# Reading a helical interface on an OmpH family protein

The surface this minibinder covered was mostly helical, with methionines, leucines and isoleucines set among glutamines and charged side chains. It belonged to an OmpH family outer membrane protein from Flavobacteriaceae. Every structure and binding effect described here was computed, and none was measured.

Target sequence: MKKIIGGLFLALTFLSCNKQKTGYVNTEKIVKEYKTMAATQDRYAKQNDELMADLEQKAKDYQAKVEEYQKNQGSMRASEREKTEQDLMAQRQQLQQEQQMRGRQLQQESQAAIDSIIKEVKGEVKAYGKANGYDFIYGQNDAGSIMYGKEEYDVTEDVIASLNKTEKDSIK

Starting binder: MSFAEEFSEFFSNSDGFFDFILDAAKNGDRTALARVLLFALLTGNPPEELKKFAARGENPDPDEVKERFKSIFRDMVLKRLV

Computed backbone of the complex, before any changes:
Amino acid sequence: MKKIIGGLFLALTFLSCNKQKTGYVNTEKIVKEYKTMAATQDRYAKQNDELMADLEQKAKDYQAKVEEYQKNQGSMRASEREKTEQDLMAQRQQLQQEQQMRGRQLQQESQAAIDSIIKEVKGEVKAYGKANGYDFIYGQNDAGSIMYGKEEYDVTEDVIASLNKTEKDSIK
Amino acid sequence: MSFAEEFSEFFSNSDGFFDFILDAAKNGDRTALARVLLFALLTGNPPEELKKFAARGENPDPDEVKERFKSIFRDMVLKRLV
């Protein structure tokens, strides 16, 4: 009886031993090949360039007004000089405030776009793992989180394909 | 003083960066560098990358600015996908 019970107990421990299903993704490759990432990079590069070009043009216009005043001040009445100087000081302050406001707005919008990309990538890895019965999917990154992984555990290409399929379907 | 400390002090208030824009507009020779500096301010990009542009002593062309922007954006995403 004790030998039969011991044999049954050992067999039960074998039956309860399940193999963990794991995978990994190369995060650098995802970011490089994810089409929404490329489109977002291009959009905010363009917006940054347009903001700076607009501020530069306004700065040029302001400098031209300063130079015109410097040229003409010797022939102006004292009251005209004082009014012009006050107007130039106000314009400088307004341009400085515009730079600060629009700069912060672009920063906030870029950060929100980065947050959305991260949410989409993490969400797709989660969906892929659930659909394919994974217990864990790890991120392979430059910090050396995974020094080596068998190719059969690498799900990077499947995740990229799914990300780009969803992006294609929703762009229209 | 390191370039990182100079960059932080340059942007410790908006007056320093605004004066840089005015100087760039007046002289016309640092426009692309000003665009990279504006982006670094807006995104908190490490000053060491901008130090490479400044050390060259040249105004980067628009294609370099665009590629630098894309690289910065990529690195901001990657550091959060760990």

Each variant was built on, and compared with, the best design so far, called the incumbent. All swaps were made in the binder.

## The target patch beneath binder helix 5

The first swap was Val77Met, at a valine that rested on the target's Met37 and Ile114. The model expected binding to fall. Methionine kept both contacts and also reached the target's Val31 and Ile117, yet the starting design stayed. The longer, more flexible side chain may have fitted poorly where compact valine sufficed.

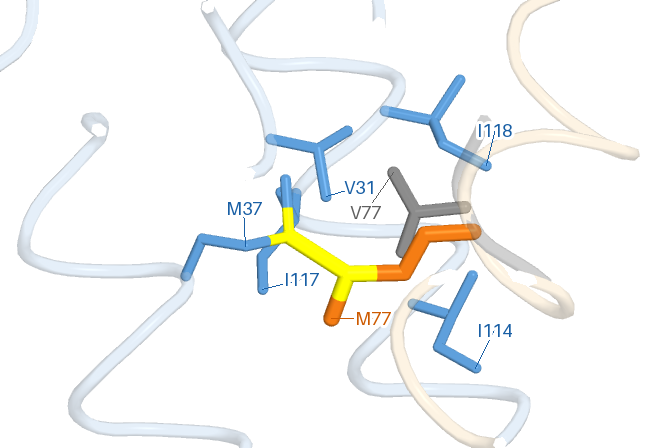
Val77Met near target Val31, Met37, Ile114 and Ile117, with the old side chain gray, the new one orange and target residues blue. In every panel, a dashed line is a polar contact in that particular model; the text follows the consensus of the predictions, so the two can differ.

Arg74Glu reversed the charge of a residue that touched the target's Val31 and formed a salt bridge with its Glu28. In the prediction, this variant performed on par with the incumbent and was not kept. Glutamate paired with the target's Lys32 instead and lay against Val31 and Met37. With both charges nearby, either sign could apparently find a partner.

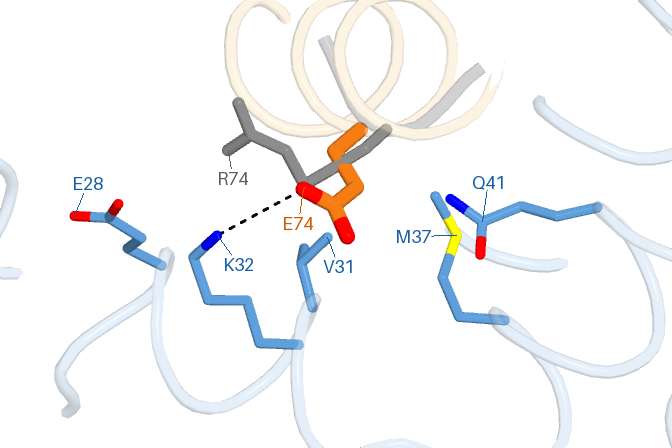
Arg74Glu with target Glu28, Val31, Lys32 and Met37.

Arg74Glu was then combined with Phe69Gln, which replaced a ring lying on the target's Tyr44, Ala45 and Asn48. The pair was marked as probably a better binder and became the incumbent. Gln69 still touched Ala45 and hydrogen-bonded to the target's Asp49, while Glu74 again paired with Lys32. Since Arg74Glu alone had been neutral, the gain probably came from glutamine suiting this polar spot, alone or together with Glu74.

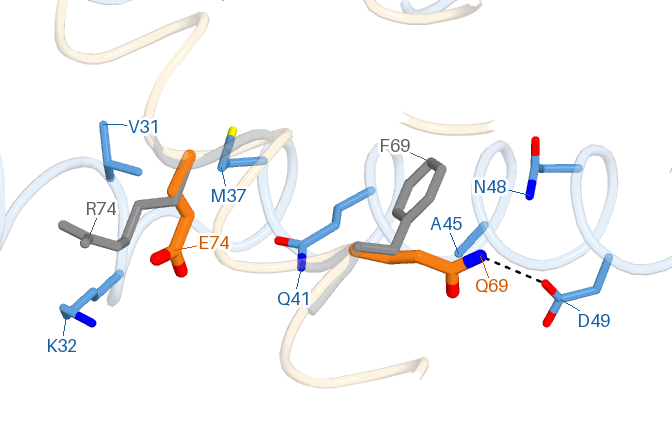
Phe69Gln and Arg74Glu with target Lys32, Met37, Ala45 and Asp49.

## The middle of the interface and its charged margins

Asp19His, in binder helix 2, changed an aspartate that formed a salt bridge with the target's Arg92. Given this swap, the model expected unaltered binding, and the incumbent stood. Histidine only grazed Arg92, suggesting that the bridge contributed little, as is common when water competes for the charges.

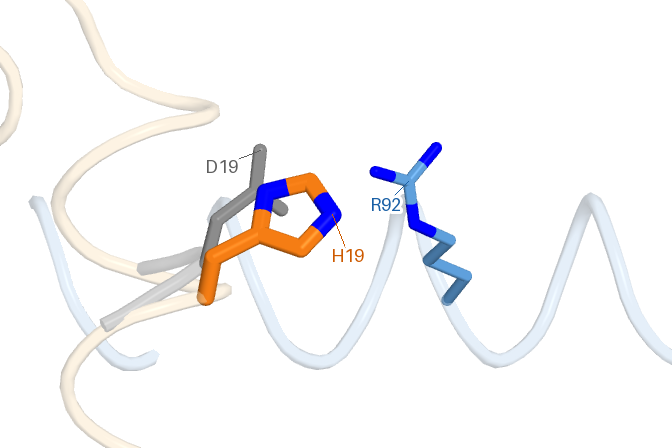
Asp19His beside target Arg92.

Leu42Ile lay in helix 3, where leucine contacted the target's Asn48, Gly103, Leu106 and Gln107, and its backbone bonded to Ser110. The prediction was a better binder, and the swap was carried forward. Isoleucine lost Gly103, kept the rest and added a backbone hydrogen bond to the target's Gln111. Branching closer to the backbone may have seated this segment more favorably.

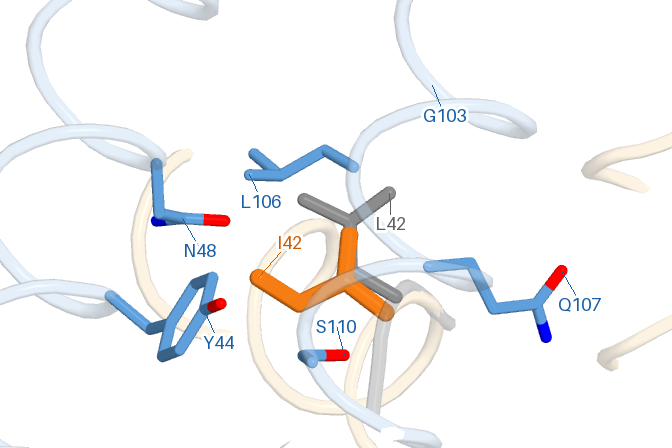
Leu42Ile among target Asn48, Gly103, Leu106, Gln107 and Ser110.

Asp15Asn came with Phe39Gln. The aspartate had hydrogen-bonded to the target's Gln96, and the phenylalanine had covered its Tyr44, Ala45 and Asn48. The model judged the pair a likely setback, and it was dropped. Asn15 bonded to both Gln96 and Gln100 of the target, but Gln39 scarcely reached the ring's former partners. Lost packing was a plausible cause, though neither swap was tested alone.

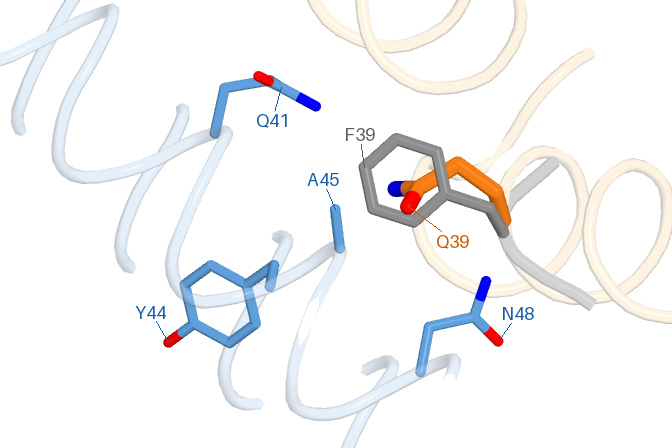
Phe39Gln facing target Tyr44, Ala45 and Asn48.

Glu74Trp and Arg80Val altered two charged residues of helix 5. Glu74 had paired with the target's Lys32, while Arg80 had paired with its Asp115, touched Ile118 and made a backbone bond to Lys122. For this variant, the model expected binding to fall. Tryptophan lay against the target's Val31, Lys32 and Met37, and valine retained only Ile118. Greasy contacts seemingly failed to repay two lost salt bridges, although the blame could not be divided.

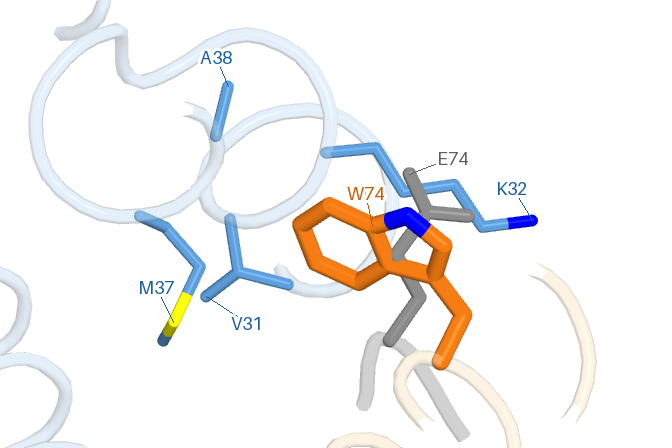
Glu74Trp against target Val31, Lys32 and Met37.

## The target's Met52 and its glutamine-rich neighbor helix

Leu38Ser shortened a helix 3 residue that sat against the target's Asn48, Leu51 and Met52. This variant was predicted to perform as well as the incumbent, without replacing it. Serine gave up Leu51, kept Met52 and hydrogen-bonded to Asn48, perhaps offsetting the lost hydrophobic contact.

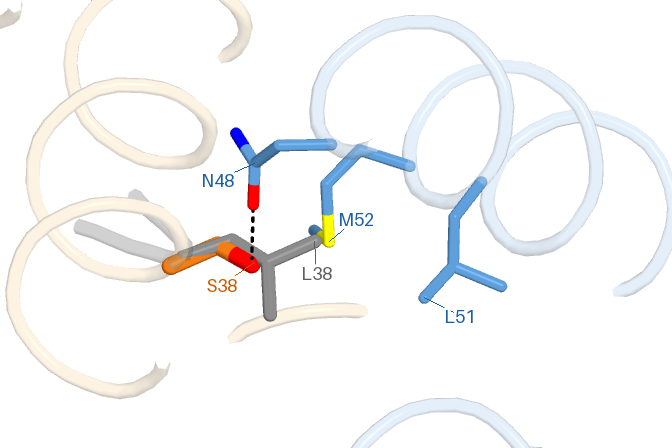
Leu38Ser with target Asn48, Leu51 and Met52.

Phe11Leu, in helix 1, replaced a ring resting on the target's Gly103. It was rated as probably a neutral change and was not adopted. Leucine merely brushed the target's Gln99 and Gln100, so the ring's contact had probably been peripheral.

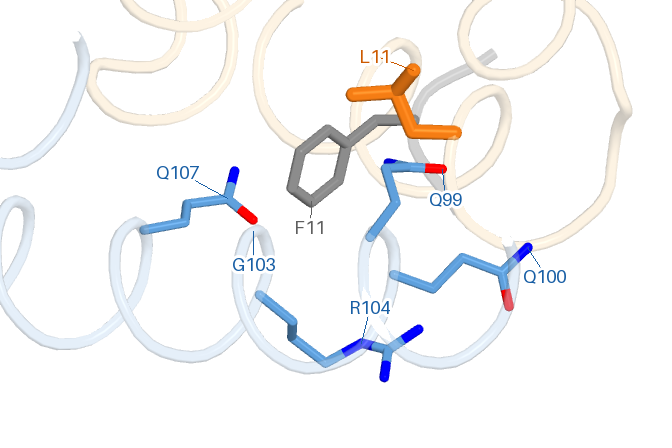
Phe11Leu near target Gln99, Gln100 and Gly103.

Ile21Leu rearranged a helix 2 side chain that touched the target's Met52, Leu55 and Gln99. Here the model expected improved binding, and the variant became the incumbent. Leucine held Met52 and Leu55 and exchanged Gln99 for Glu56 and Ala59. Its shape probably followed that target helix more closely, and leucine also favors a helical backbone more than isoleucine does.

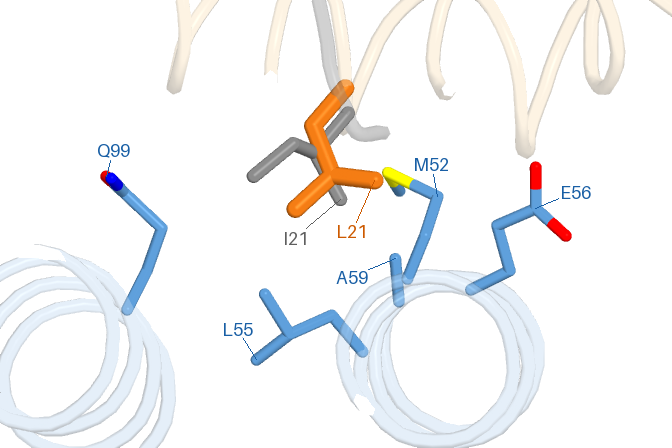
Ile21Leu with target Met52, Leu55, Glu56, Ala59 and Gln99.

Phe3Asn changed a helix 1 residue with no consistent target contact. The forecast was a worse binder, and the swap was discarded. Asparagine made no consistent contact either, so the interface did not explain the result. The ring might have supported the binder's own fold.

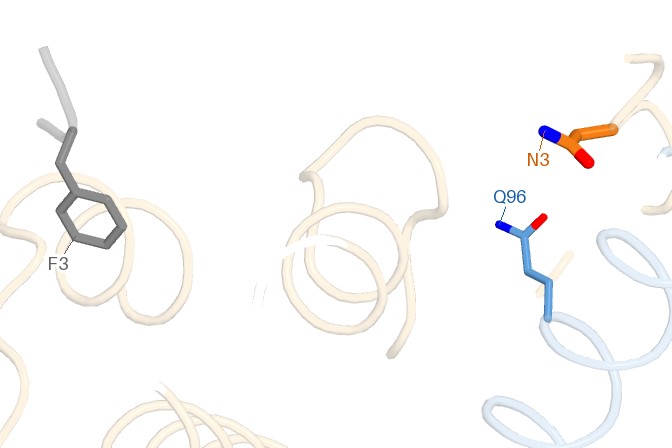
Phe3Asn with target Gln96, the old binder laid onto the new pose.

## The hydrophobic patches around the target's Met37 and Met52

Leu38Ser and Val77Met were next made together. Leu38 had touched the target's Asn48, Leu51 and Met52, and Val77 by then touched its Val31, Met37 and Ile114. The combination was a likely setback in the model. Serine again bonded to Asn48, and methionine spread onto the target's Ile117 and Ile118. The earlier single swaps made methionine the likelier cause.

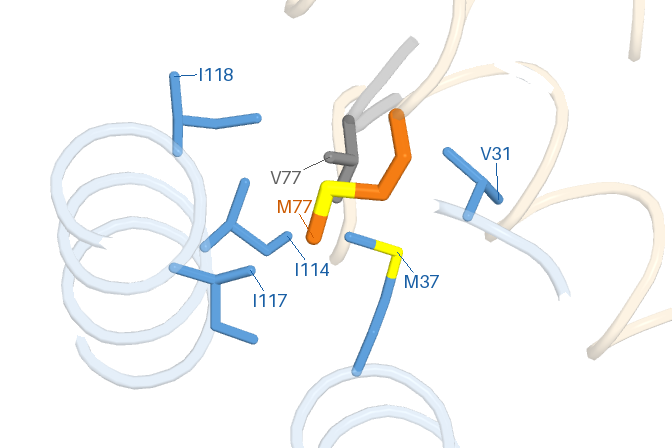
Val77Met among target Val31, Met37, Ile114, Ile117 and Ile118.

Val77Met was also paired with Val82Ser, at the binder's last residue, which only skimmed the target's Asn141. The model expected binding to fall. Ser82 remained just as marginal, while Met77 made the same extended contacts. The binder's Phe73 lost the target's Ile117, and its Glu74 lost Met37, suggesting that methionine crowded its neighbors.

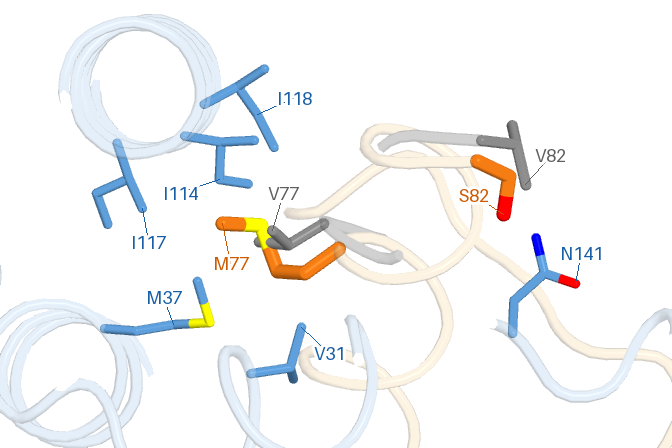
Val77Met and Val82Ser with target Met37, Ile114, Ile117 and Asn141.

Another variant joined Val77Met to Thr31Arg, at a helix 3 threonine that touched the target's Glu56. Its computed performance was worse than the incumbent's. Arginine added a salt bridge to Glu56, but the binder's Phe73 and Glu74 lost the same contacts as before. Every variant containing Met77 had fared worse, so this one said little about arginine itself.

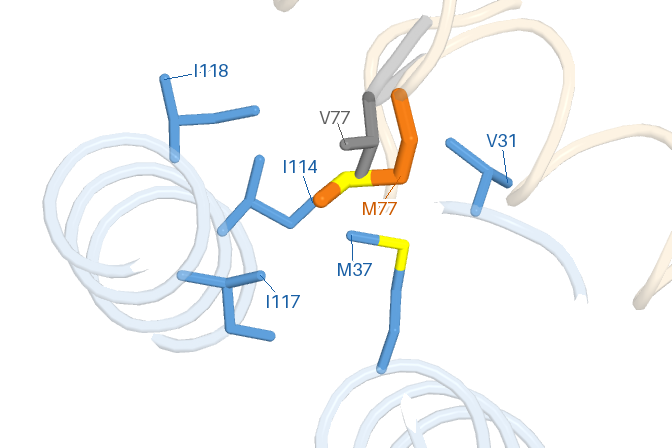
Val77Met beside target Val31, Met37, Ile114, Ile117 and Ile118.

Asp19Glu lengthened the binder's partner for the target's Arg92, while Leu38Ser again shortened the leucine on its Asn48, Leu51 and Met52. The pair was rated as probably a far worse binder. Glutamate kept the salt bridge, and serine behaved as before. These contacts did not explain so large a drop, which could have reflected Glu19, the pairing, or a greater need for Leu38 once Leu21 was present.

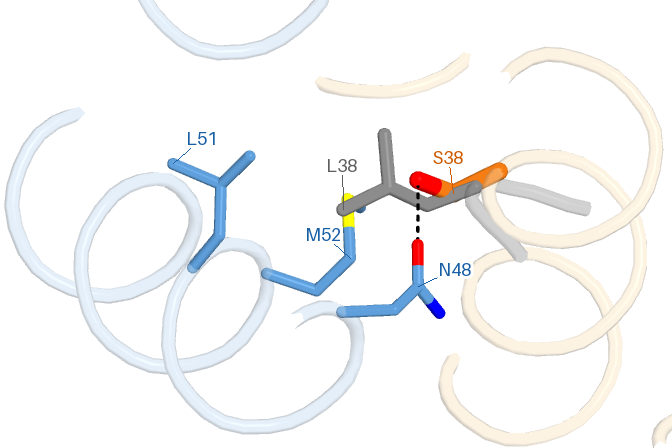
Leu38Ser facing target Asn48, Leu51 and Met52.

Phe18Trp enlarged a ring lying on the target's Arg92, Leu95 and Gln96. It came with Arg35Phe, at an arginine that touched the target's Asp49 and Met52 and bonded to Asn48 through its backbone. Given both, the model expected greatly diminished binding. It could not place the binder reliably, so no new contacts could be read. Either ring might have been too bulky for its site.

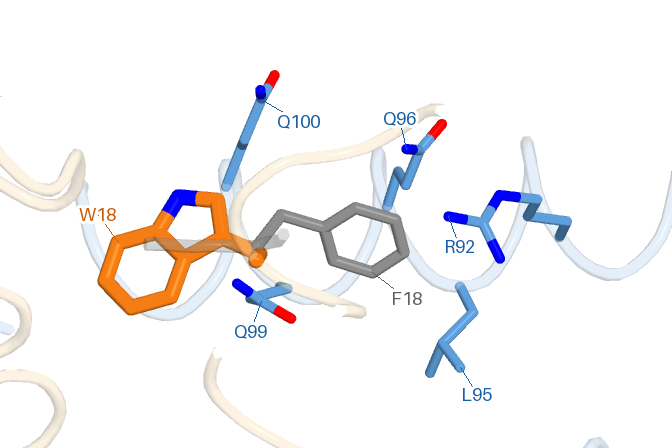
Phe18Trp with target Arg92, Leu95 and Gln96.

Ala34Phe enlarged a helix 3 residue touching the target's Met52, and Leu41Ile changed one whose backbone bonded to its Gln107. The prediction was a worse binder. Both contacts survived, but the binder's Leu21 lost the target's Glu56, and its Leu22 lost Gln63 and Arg92. The ring may have nudged helix 2, though the two swaps were not separated.

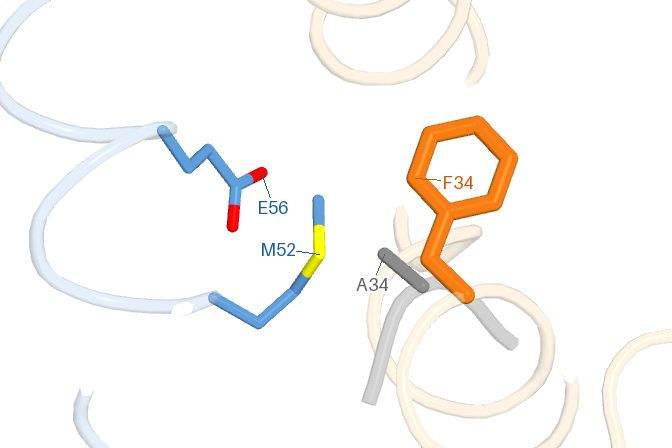
Ala34Phe near target Met52 and Glu56.

Ala34Leu put an aliphatic side chain in place of that same alanine on the target's Met52. It was likely a wash in the model, and the incumbent stood. Leucine reached the target's Glu56 too, but the binder's Leu21 lost Leu55. The site apparently tolerated moderate bulk without rewarding it.

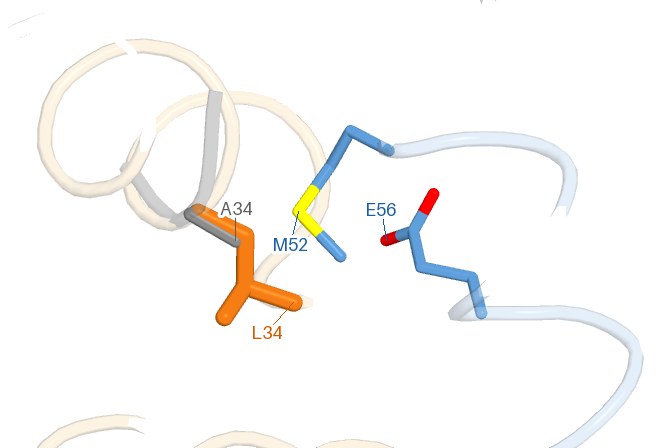
Ala34Leu near target Met52 and Glu56.

## What the target asks of a binder

The best design carried Ile21Leu, Leu42Ile, Phe69Gln and Arg74Glu. It was predicted to bind far better than the starting design, with a confidently modelled interface.

Final binder: MSFAEEFSEFFSNSDGFFDFLLDAAKNGDRTALARVLLFALITGNPPEELKKFAARGENPDPDEVKERQKSIFEDMVLKRLV

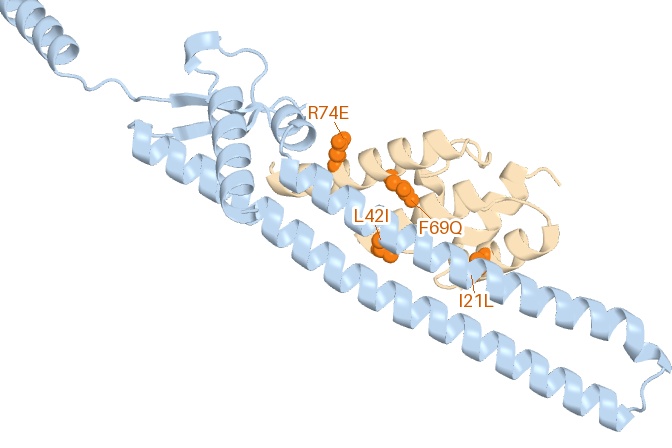
The final complex, with the target pale blue, the binder pale orange and the changed side chains as orange spheres.

The predictions favored well-fitted hydrophobic side chains over larger ones. They preferred leucine at binder position 21, on the target's Met52 and Leu55, isoleucine at 42, by its Leu106, and valine at 77, between its Met37 and Ile114. The binder's Phe18, Leu38 and Phe39 supplied further packing, as did Phe73, Leu78 and Leu81, which were never varied.

At polar sites, the predictions favored Gln69 facing the target's Asp49, in company with Glu74 facing its Lys32. The binder's Arg80 remained paired with the target's Asp115, whereas the bridge to its Arg92 appeared dispensable.

The clearest thing to avoid was methionine at binder position 77, followed by asparagine at 3. The largest predicted losses came from Phe18Trp with Arg35Phe and from Asp19Glu with Leu38Ser. Paired swaps also counseled caution about making 39 polar, stripping the charges from 74 and 80, or placing a ring at 34. On this surface, the predictions favored shape and polar complementarity over simply touching more of the target.